The nanobody covered a largely nonpolar surface on a response regulator from Candidatus Binatus sp., made up of a helical face, a neighbouring loop with exposed backbone, and the start of the helix after that loop. All structures and binding outcomes described here were computed, and none was measured.

Target sequence: MQSDPEREGPDILVVEDDEDAREALVALLQMKGYHAVPAGNGREALDYLDQASAPELIILDLWMPVMDGWQFRAEQARNPRLAHIPVIVVTALSDRADIDANEVIIKPVDVDRLLTKVDQYCRREPRP

Starting nanobody, numbered sequentially rather than by an antibody scheme: QVQLVESGGGLVQAGGSLRLSCAVSGRIPSIPLVGWFRQAPGKEREFVATIFKAFAMVLYADSVKGRFTISRDTAKNMVFLQMNSLKIEDTALYYCAVLELQPDSDLDDPADYDYWGQGTQVTVSS

At the start, the binder's CDR2 lay against the target helix around A21 and A24 and formed backbone hydrogen bonds with target V109 and V111, while CDR3 reached target A27 and M31. Each design was made from the incumbent, the best design so far, and compared with it.

The first design combined F55->M and A56->E in CDR2. F55 had rested on target L25, D61 and V90, while A56 had touched P108 and hydrogen-bonded to the V109 backbone. The pair was predicted to bind far better and became the incumbent. M55 contacted target A21 and V90, and E56 kept the alanine's contacts while adding target K107, although binder K65 lost its salt bridge to target D110. A flexible side chain at 55 or an acid near the lysine may have helped, but the two effects were not separated.

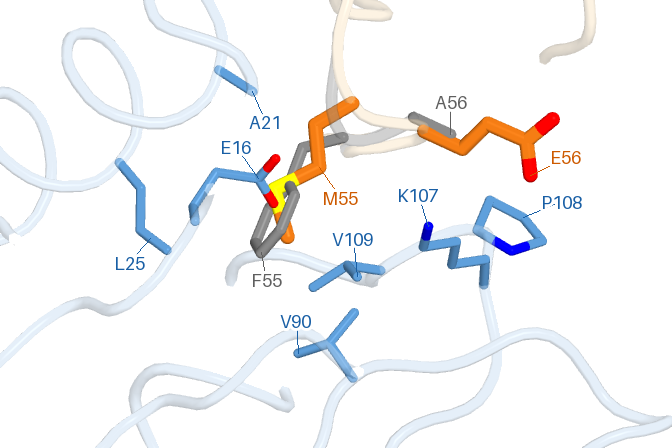
F55->M and A56->E near target A21, L25, V90, K107 and P108, with old side chains gray, new ones orange and target residues blue. These views use one predicted model apiece and draw its polar contacts as dashes; the discussion ignores those that don't recur across predictions.

Next, S30->W in CDR1 was paired with F52->I in CDR2. S30 had made no consistent contact, and F52 had lain against target A24. This design scored below the incumbent. W30 only grazed target D20 and I52 still met A24, so the isoleucine may have covered the helix less well than a flat ring, or the tryptophan may have carried its own cost.

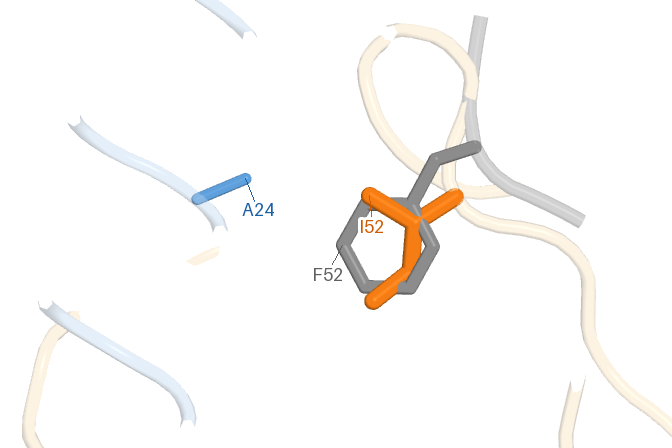
F52->I beside target A24.

A54->L and L59->Y enlarged two CDR2 residues, the first of which had contacted target D20 and A21, and the second target V111. Predicted binding was much worse. No reliable pose emerged, which left crowding by the larger side chains as a conjecture.

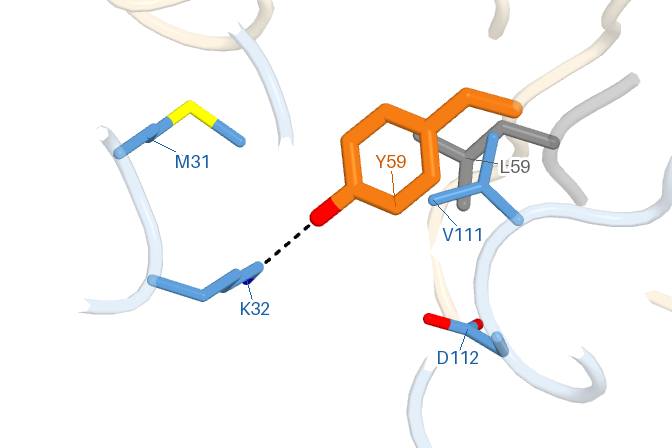
L59->Y with target M31, K32, V111 and D112.

M55->E replaced the methionine lying on target A21 and V90, and L101->W replaced a CDR3 leucine that had brushed target A24. Together they scored far below the incumbent. W101 settled on target A27, but E55 gave up both methionine contacts and only skimmed target P108. A carboxylate was probably ill suited to that nonpolar site, though the tryptophan may also have contributed.

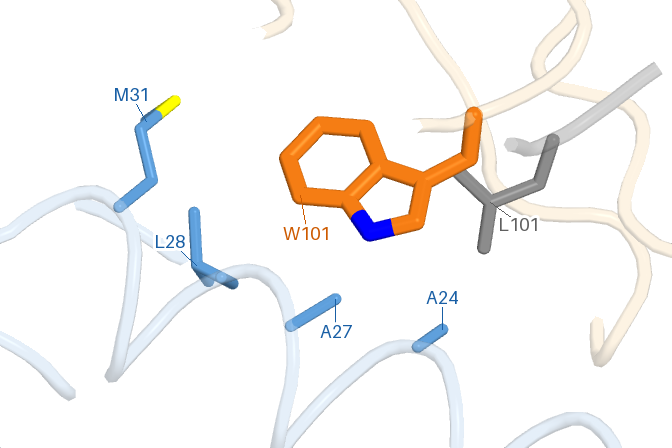
L101->W with target A24, A27, L28 and M31.

In CDR3, L101->F and S105->R changed residues that had made only glancing contact with target A24 and M31, respectively. The design was predicted to bind worse. F101 lay against target A27, L28 and M31, and R105 stayed at the margin of M31. The added packing did not explain the decline, which could have come from either mutation.

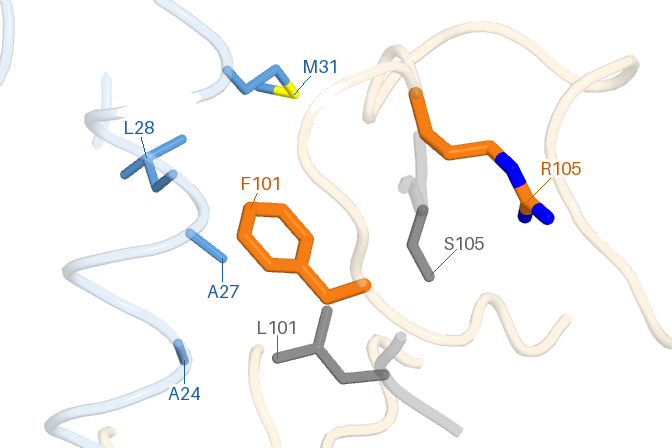
L101->F and S105->R with target A24, A27, L28 and M31.

F52->Y, made alone, added a hydroxyl to the ring resting on target A24. The variant fell far below the incumbent and could not be placed on the target with confidence. A hydroxyl pressed against a nonpolar surface loses water without gaining a partner, which was a plausible cause.

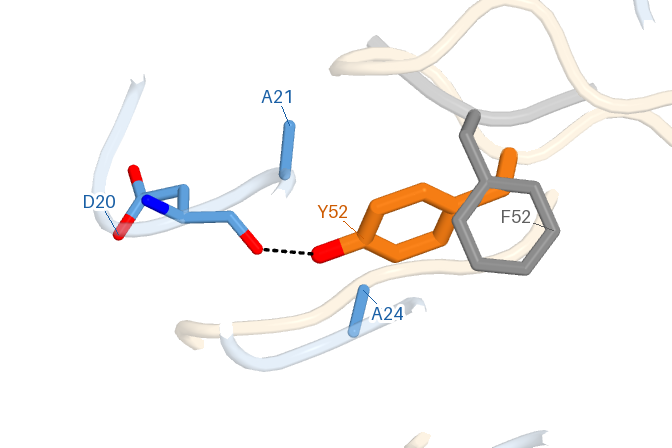
F52->Y near target D20, A21 and A24.

L59->I was then combined with S105->G. L59 had contacted target V111, and S105 had lightly touched target M31. Modelled binding was far worse, and the pose was uncertain. Branching near the backbone at 59 or a looser CDR3 might have been responsible, but no contacts were available to decide.

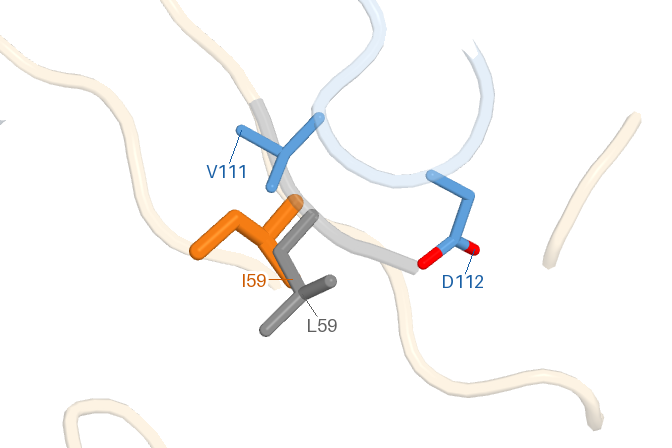
L59->I beside target V111 and D112.

A54->P altered only the alanine that had sat on target D20 and A21. It scored below the incumbent. The proline kept D20 but lost A21, suggesting that alanine fitted this spot more closely, in keeping with the earlier design carrying leucine here.

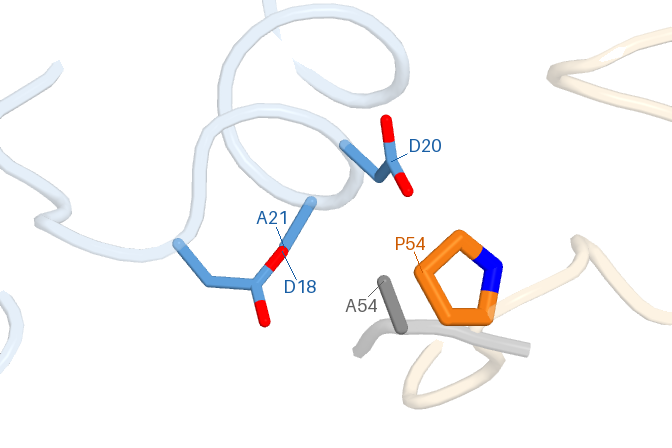
A54->P with target D18, D20 and A21.

Another design joined M57->D to L101->G. M57 had nestled among target A24, L25 and V109, whereas L101 had just reached A24. It was predicted to bind much worse and gave no dependable pose. Placing a charge in the methionine's hydrophobic site was a likely penalty, although the glycine's share remained unknown.

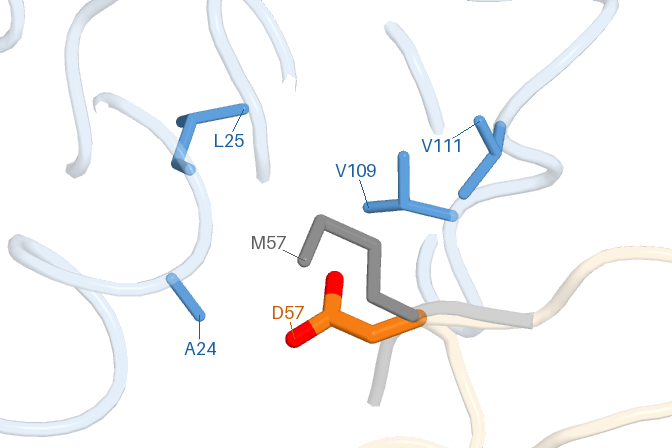
M57->D, with the variant laid onto the earlier design's pose, among target A24, L25, V109 and V111.

V58->I was tested with L101->W. The V58 backbone had hydrogen-bonded to target V109 and V111, and L101 had grazed target A24. The result ranked far below the incumbent, with no trustworthy placement. Extra bulk might have disturbed the backbone pairing, but W101 had now appeared in two sharp declines and was also suspect.

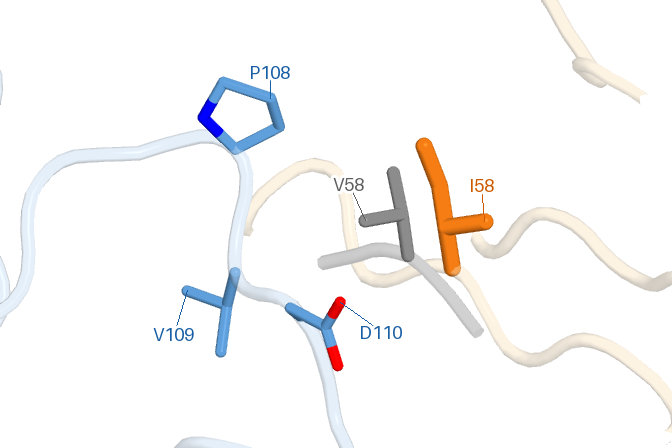
V58->I alongside target P108, V109 and D110.

M55->I exchanged the methionine on target A21 and V90 for a shorter, branched side chain. This single mutation was predicted to bind better and was carried forward with E56. I55 retained A21 but not V90, and binder M57 lost its contact with target A24. The contacts therefore did not account for the gain; a stiffer nonpolar residue may simply have had less freedom to lose on binding.

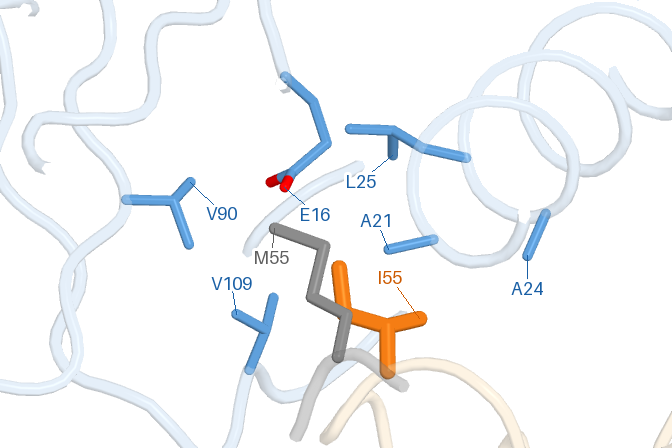
M55->I among target A21, A24, L25, V90 and V109.

On this incumbent, L107->Y changed a CDR3 leucine that had leaned on target M31. The design scored far lower, even though Y107 reached both target L28 and M31 and binder M57 gained target V111. These additions offered no explanation, although the larger, more polar ring may have strained the loop.

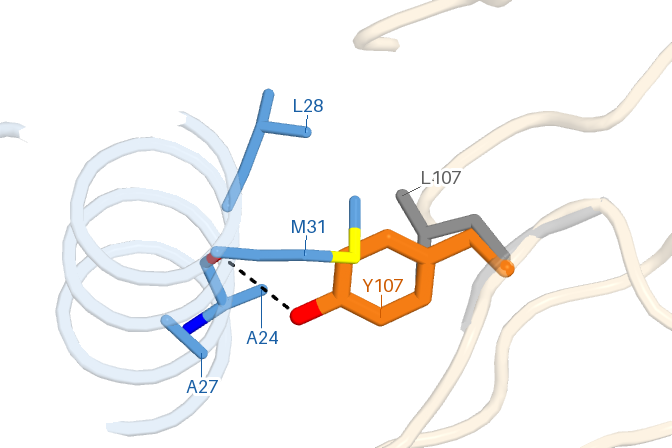
L107->Y, with the old binder laid onto the new pose, near target A24, A27, L28 and M31.

A111->N concerned a CDR3 alanine with no persistent target contact. Predicted binding was essentially unchanged, and the incumbent was retained. The asparagine likewise made no steady contact, which was probably why it mattered so little.

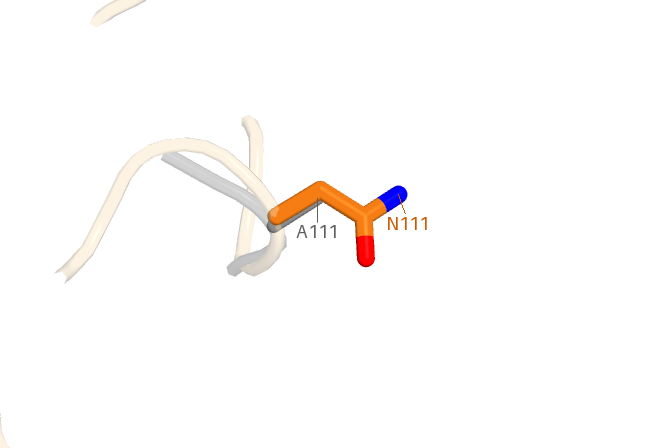
A111->N in the binder, with no target residue close enough to be drawn.

F52->W enlarged the ring that, in the current incumbent, lay on target A24 and L28. The variant was predicted to bind far worse. W52 kept L28 but lost A24, while binder V58 picked up target P108. Taken with the isoleucine and tyrosine designs, this suggested a site matched to the size and nonpolar character of phenylalanine.

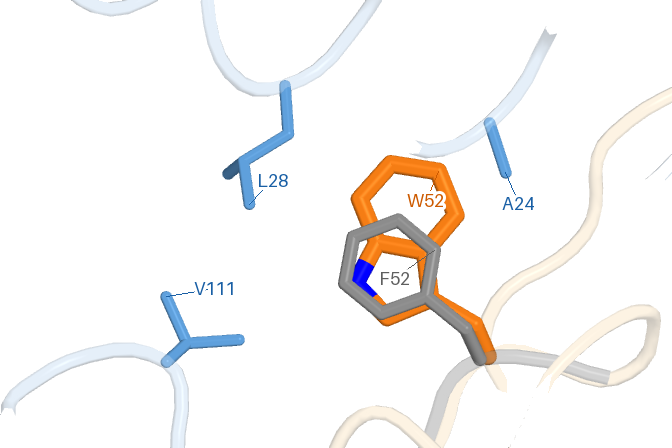
F52->W with target A24, L28 and V111.

I28->L in CDR1 accompanied P103->L in CDR3. Binder I28 had lacked any stable contact, and P103 had only skimmed target M31. The pair scored above the incumbent and replaced it. Binder L28 still made no steady contact, whereas L103 rested on target Q30. That new packing was the more evident explanation, but neither mutation was tested alone.

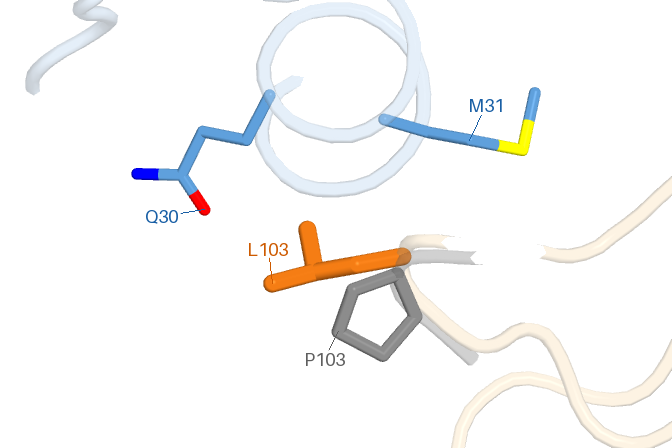
P103->L beside target Q30 and M31.

The best design overall thus carried I28->L, F55->I, A56->E and P103->L. It was predicted to bind far better than the starting nanobody, and its interface was modelled with confidence.

Final sequence: QVQLVESGGGLVQAGGSLRLSCAVSGRLPSIPLVGWFRQAPGKEREFVATIFKAIEMVLYADSVKGRFTISRDTAKNMVFLQMNSLKIEDTALYYCAVLELQLDSDLDDPADYDYWGQGTQVTVSS

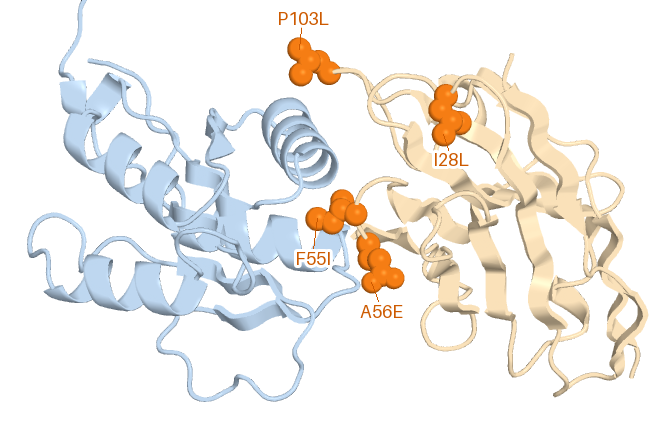
The whole final complex, with the target pale blue, the binder pale orange and side chains that differ from the start as orange spheres.

The predictions favored a binder anchored by CDR2, with the backbone of positions 56 and 58 paired to target V109 and V111. Around that anchor they favored phenylalanine at 52 over target A24 and L28, a small alanine at 54 beside target D20, a compact aliphatic residue at 55 on target A21, and nonpolar methionine at 57 against target L25, L28 and V109. Glutamate at 56, valine at 58 and leucine at 59 were supported only by paired mutations. In CDR3, the preferred design covered target A27, Q30 and M31 with leucines at 101, 103 and 107.

The clearest changes to avoid were tyrosine or tryptophan at 52, proline at 54 and tyrosine at 107. Acids at 55 or 57, and aromatics or glycine at 101, were also disfavored, though always alongside another mutation. On this surface the predictions generally favored well-fitted nonpolar side chains over larger ones that merely touched more of the target.